The target is a YokE-like PH domain-containing protein from Streptococcus. Its binding site consists mostly of loops and strands, mixing hydrophobic side chains with several basic ones.

Target sequence: MFKYYQPDYINRVKAELGYDSDSLNINVRNNAASFGRIMLLGHLAALTSKFYHLFLEKDGLLFIQRGTYSNKLLKDKSFFISHDAIQEVVLKKGPISYKMTIVDTENKKTHFLINKVLLGAPWQKESLAKLIEIYG

Starting minibinder, 69 residues: DELTDLAKAIAKAKSFSEYIKYGKKFLKVLRKEGDSDEAIKILKENGIDPEFLQNQVVPLISFKALDDD

Predicted complex (target, then binder):
Amino acid sequence: MFKYYQPDYINRVKAELGYDSDSLNINVRNNAASFGRIMLLGHLAALTSKFYHLFLEKDGLLFIQRGTYSNKLLKDKSFFISHDAIQEVVLKKGPISYKMTIVDTENKKTHFLINKVLLGAPWQKESLAKLIEIYG
Amino acid sequence: DELTDLAKAIAKAKSFSEYIKYGKKFLKVLRKEGDSDEAIKILKENGIDPEFLQNQVVPLISFKALDDD
Repeated sequence: MFKYYQPDYINRVKAELGYDSDSLNINVRNNAASFGRIMLLGHLAALTSKFYHLFLEKDGLLFIQRGTYSNKLLKDKSFFISHDAIQEVVLKKGPISYKMTIVDTENKKTHFLINKVLLGAPWQKESLAKLIEIYG
Repeated sequence: DELTDLAKAIAKAKSFSEYIKYGKKFLKVLRKEGDSDEAIKILKENGIDPEFLQNQVVPLISFKALDDD
């Protein structure tokens, strides 16, 4: 059960994209937007949330979208935000989850929500604690 | 207990709207005081697929509802 949340699976998919290092990684969600246009056009997409797996890579943030029905990591729906393009990452504690805001160097904001608890993913709580240590 | 009562409500849901309503409440209670392993057990004992429930419920929670205090 929850086979696409297993660390071995997640690490394998990341390696297939050419990222072969251990990294802090966590499940996040966002409303739908064009991947190639998140940093350029702001929020034009429908308000439906989508899941992503986030990896803190050496040179930036890697996001891999999960399939809505399958939870599979969709390699063709991945995107990368270079540290050079990031002004700030802010974490705000909410009533249900944390809100992560990425502010780019042009002051454009992209928002993600991070569940404190995720069924079938015991690593989520530990990853969130580490993320708070980095950006909190 | 509250997680068990909510799981029974999900199992008895007569509509997708009810399924989502009680599913949201279940995840909210789990976030505060719940054990994920016990929650999975409770859902399975009531014939509910835990992965399916989570996949249906979480994408329907809006940013606005999660941003409010």

The site includes the target's F2, F51, N71 and I96, along with the loop carrying K116, V117, L118 and L119. All structures and outcomes here are computed predictions, with no experiment behind them. Each mutant makes one change to the parent sequence, meaning the best binder so far.

## Mutant 1

Problem: Is P50->Y likely to hurt the interaction with the target?

Solution: Yes, predicted binding weakens. Binder P50, in helix 4, rests against target M1 and F2. The tyrosine mutant cannot be placed reliably, so its contacts are unknown.

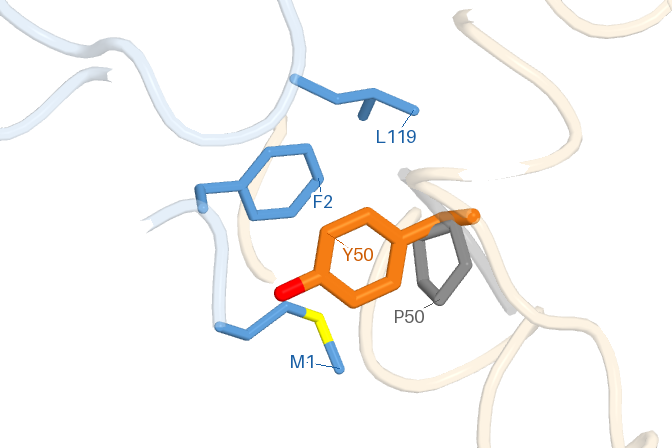
P50->Y is overlaid on the parent's pose, with the old side chain gray, the new one orange, and target M1, F2 and L119 blue. Here and below, any dashes link polar atoms that lie close in one sampled model; the text follows the consensus of the predictions, so the two can differ.

## Mutant 2

Problem: Suppose V58->F were present. Would this become a poorer binder?

Solution: No, it is predicted to be about as good. Binder V58, in helix 4, touches target R29 and F51. Phenylalanine keeps the position hydrophobic, but its placement is uncertain. Valine stays.

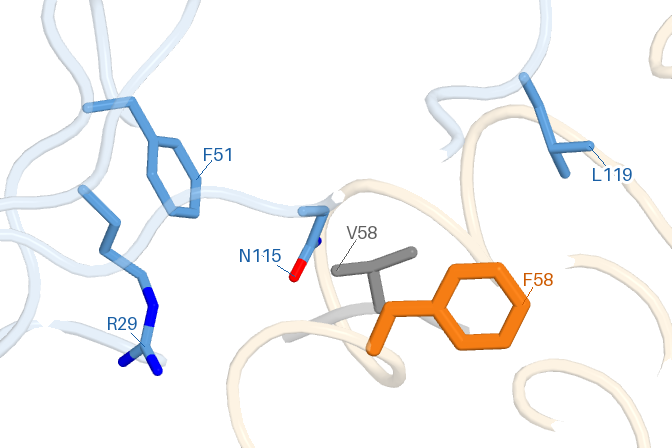
V58->F is shown with target R29, F51, N115 and L119.

## Mutant 3

Problem: If the parent sequence acquires L27->S, which way does binding move?

Solution: It is expected to stay flat. Binder L27, in helix 2, meets target L119. The mutant has no dependable pose, but tolerance of a small polar residue suggests that leucine contributes little. Serine is not adopted.

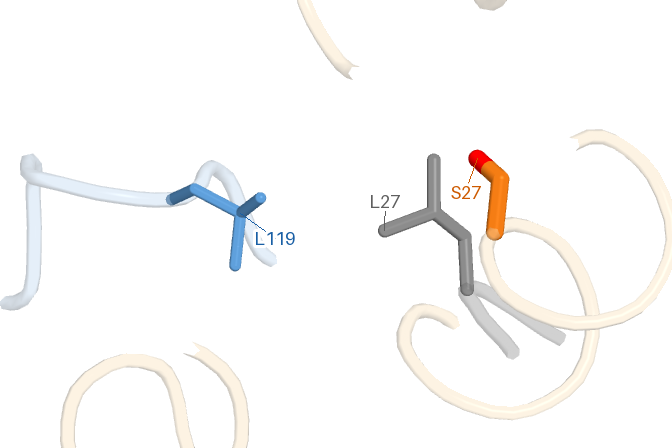
L27->S is shown with target L119.

## Mutant 4

Problem: Is P50->R likely to harm the interaction?

Solution: Yes, it is predicted to. A long, charged side chain replaces the compact ring beside target M1 and F2. Arginine may suit that hydrophobic spot poorly, though no trustworthy pose confirms this.

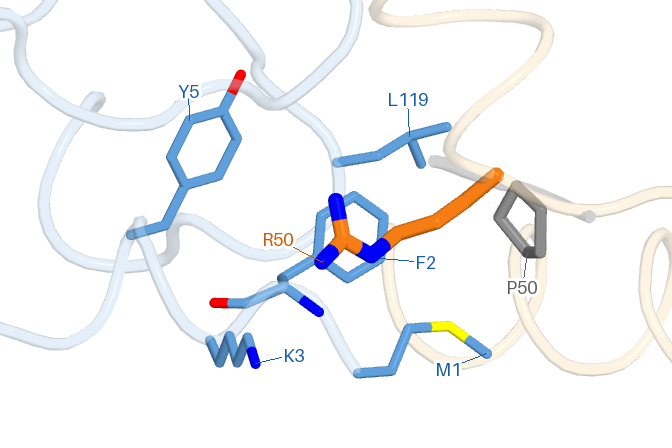
P50->R is overlaid on the parent's pose near target M1, F2, K3, Y5 and L119.

## Mutant 5

Problem: Suppose the binder carried P50->V. Would it bind less well?

Solution: Yes, modelled binding declines, and the pose is unresolved. Even small, hydrophobic valine fails to replace proline beside target M1 and F2, suggesting that the ring's shape or backbone constraint matters.

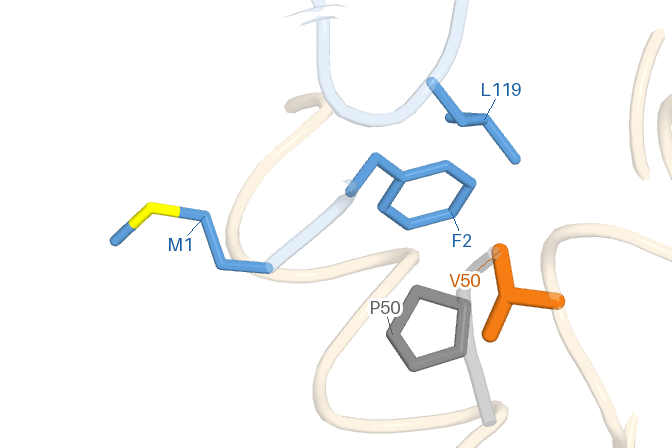
P50->V appears with target M1, F2 and L119.

## Mutant 6

Problem: With L66->T in the parent sequence, which direction would binding take?

Solution: Upward, in the prediction, and the change is kept. Binder L66, in the terminal loop, lies against target I96, whereas the smaller, more polar threonine has no consistent target contact at this stage. These contacts do not explain the gain.

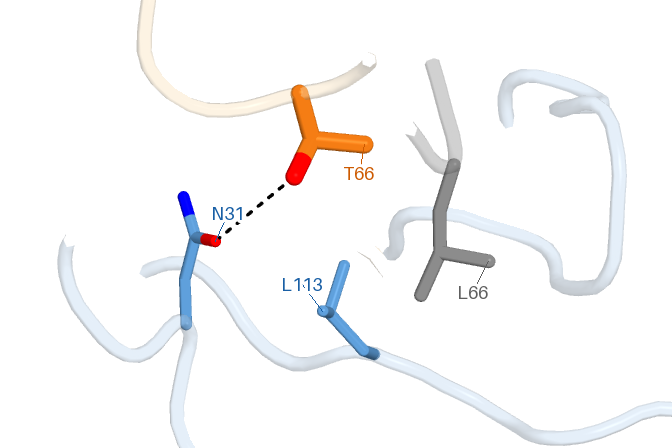
L66->T is shown with target N31 and L113, the old binder overlaid on the new pose.

## Mutant 7

Problem: Would K44->F hurt the interaction?

Solution: No, predicted binding stays about the same. Both residues touch target M1 from binder helix 3, so lysine's hydrocarbon stem may serve as well as a ring. Lysine remains.

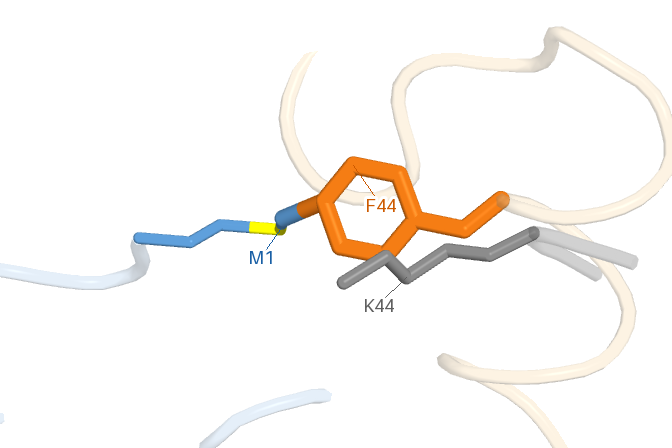
K44->F appears beside target M1.

## Mutant 8

Problem: Suppose Q54->I were present. Would the binder be poorer?

Solution: Yes, it is predicted to be far poorer. Binder Q54, in helix 4, nestles against target L118 and L119 and hydrogen-bonds to the L119 backbone. Isoleucine's side chain cannot make that bond, a plausible cause, although the mutant's pose is uncertain.

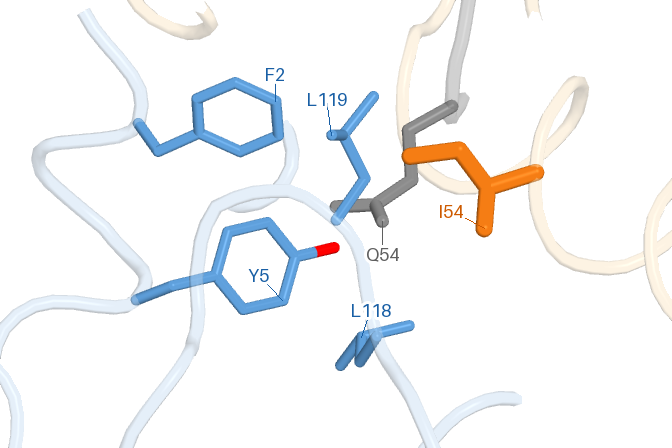
Q54->I is shown with target F2, Y5, L118 and L119.

## Mutant 9

Problem: If the parent sequence acquires E51->Y, where does binding go?

Solution: Sharply downward, as modelled. Binder E51, in helix 4, touches target F2 and hydrogen-bonds to its backbone and to target N71. Bulky tyrosine probably cannot reproduce this bridge, though no reliable pose emerges.

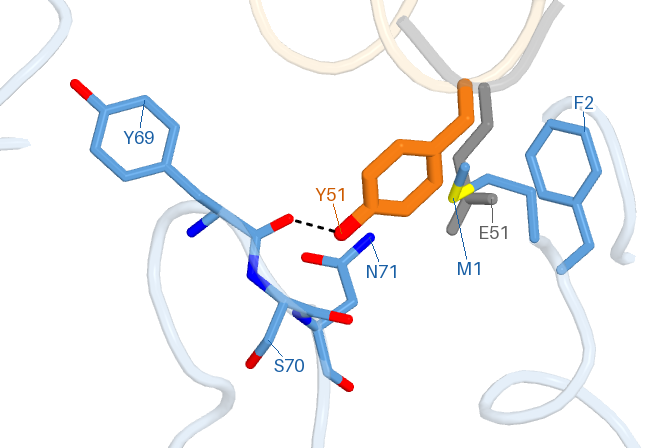
E51->Y appears with target M1, F2, Y69, S70 and N71.

## Mutant 10

Problem: Is L27->Y likely to hurt the interaction?

Solution: No, it is predicted to help greatly, and it joins the parent sequence. Tyrosine contacts target L119, as leucine does. Since serine makes little difference here, the broad ring may offer packing that neither smaller residue achieves.

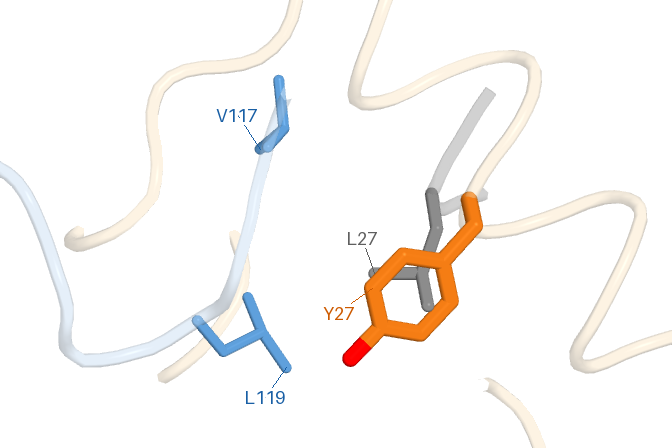
L27->Y is shown with target V117 and L119.

## Mutant 11

Problem: Suppose the binder carried D67->E. Would it be a poorer partner?

Solution: No, computed binding is about as before. Neither acidic residue holds a lasting target contact from the binder's terminal loop. Binder K28 and L60 gain contacts with target I96 and A45 respectively, without evident benefit. Aspartate stays.

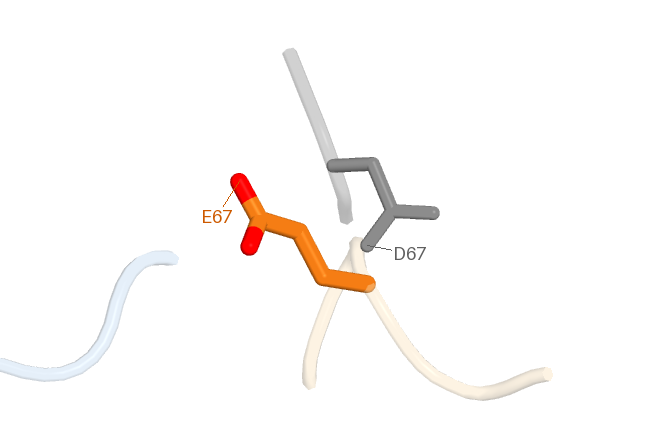
D67->E is shown with no target residue near enough to draw.

## Mutant 12

Problem: If R31->A enters the parent sequence, which way does binding move?

Solution: Strongly upward, in the prediction, so the change is carried forward. Binder R31, in helix 2, hydrogen-bonds to the target's P95 backbone and touches its K116 and V117. Alanine sits against target I96 and K116. Elsewhere, binder K28 reaches target I96 and binder S36 bonds to the target's L118 backbone, while binder V58 loses contact with that leucine. Removing a long, positive side chain beside target K116 may ease repulsion and crowding.

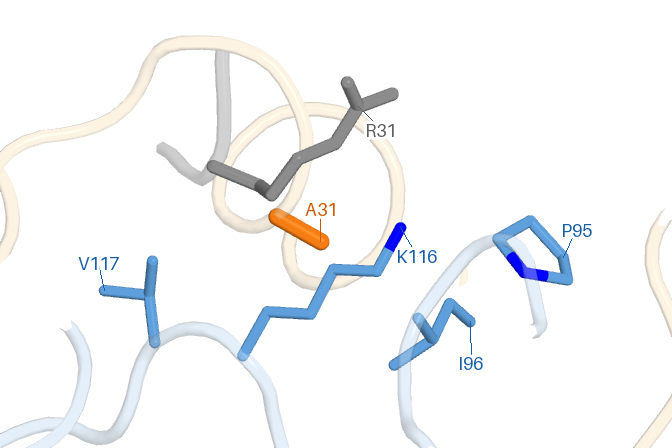
R31->A appears with target P95, I96, K116 and V117.

## Mutant 13

Problem: Is Q54->N likely to harm the interaction?

Solution: Yes, predicted binding falls steeply. Asparagine keeps glutamine's contacts with target L118 and L119, including the backbone hydrogen bond. However, binder A31 loses target I96 and binder S36 loses its bond to target L118, although binder L60 gains target I38. The shorter amide may keep its own bond at the expense of the surrounding fit.

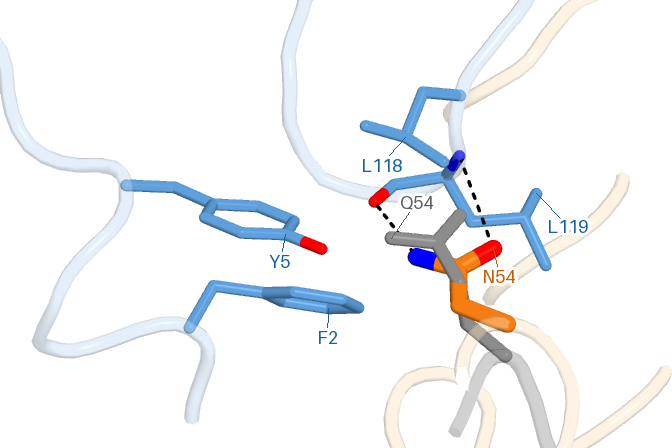
Q54->N is shown with target F2, Y5, L118 and L119.

## Mutant 14

Problem: Suppose P59->Y were present. Would this become a poorer binder?

Solution: Yes, a much poorer one, as modelled. Binder P59, in helix 4, leans on target F51. Tyrosine keeps that contact and adds target A46, but the pose shifts. Binder A31 leaves target I96, and binder S36 and E51 lose hydrogen bonds to target L118 and N71 respectively. The larger ring may push the binder out of position.

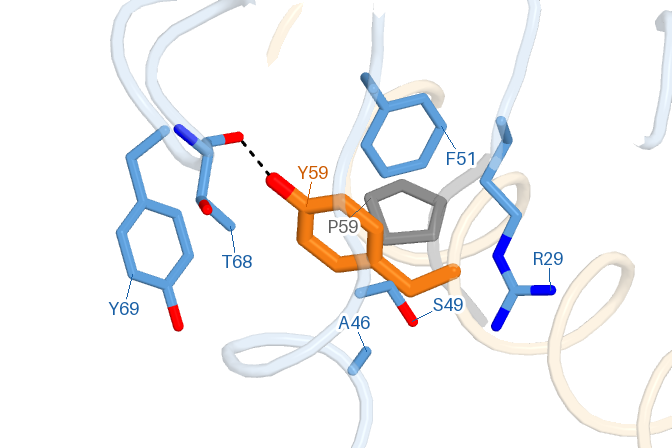
P59->Y appears with target R29, A46, S49, F51, T68 and Y69.

## Mutant 15

Problem: With L30->K in the parent sequence, which direction would binding take?

Solution: A large drop is predicted. Binder L30, in helix 2, covers target V117 and L119, while lysine retains only L119. Binder S36 gains contact with target L119 but loses its bonds to the target backbone at L118 and G120, and binder A31 loses target K116. This hydrophobic patch probably accommodates a charge poorly.

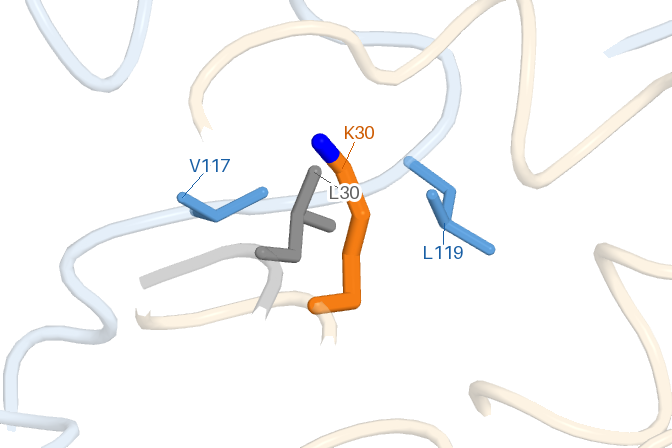
L30->K is shown with target V117 and L119.

## Mutant 16

Problem: Would P50->K hurt the interaction?

Solution: Yes, weaker binding is expected. Lysine touches target F2 as proline does, but neighbouring binder E51 loses its hydrogen bond to target N71. With tyrosine, arginine and valine also faring worse, proline's role may be to set the local geometry.

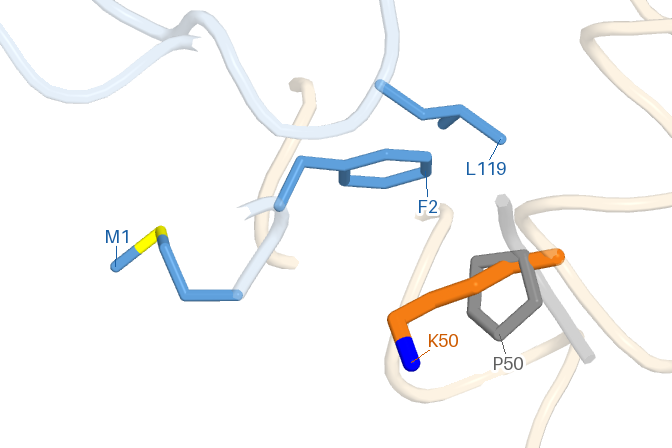
P50->K appears with target M1, F2 and L119.

## What the target favors

The best design overall is mutant 12, which carries L66->T, L27->Y and R31->A. It is predicted to bind far better than the start, with a confidently modelled interface.

Final sequence: DELTDLAKAIAKAKSFSEYIKYGKKFYKVLAKEGDSDEAIKILKENGIDPEFLQNQVVPLISFKATDDD

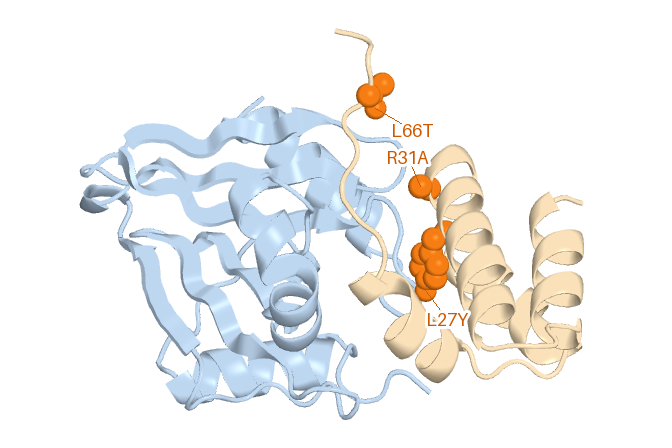
The final complex shows the target in pale blue and the binder in pale orange, with side chains that differ from the start as orange spheres.

Around the target's V117 and L119, the predictions favor hydrophobic cover: an aromatic tyrosine at binder position 27 and leucine at 30. Beside target K116, they prefer small, neutral alanine to arginine at binder position 31. Binder Q54 and S36 hydrogen-bond to the backbone of that same target loop, and position 54 appears to need both glutamine's amide and its length.

Near target F2 and N71, the favored binder pair is proline at 50 and a hydrogen-bonding glutamate at 51, while compact binder P59 suits target F51. In the terminal loop, threonine is preferred to leucine at 66. In the final model it hydrogen-bonds to the target's K93 backbone, a contact not seen when the change is first made.

Binder positions 44, 58 and 67 each tolerate the one replacement tried. The predictions argue against replacing binder P50, putting a positive charge at 30 or 31, adding a bulky ring at 51 or 59, or shortening the side chain at 54.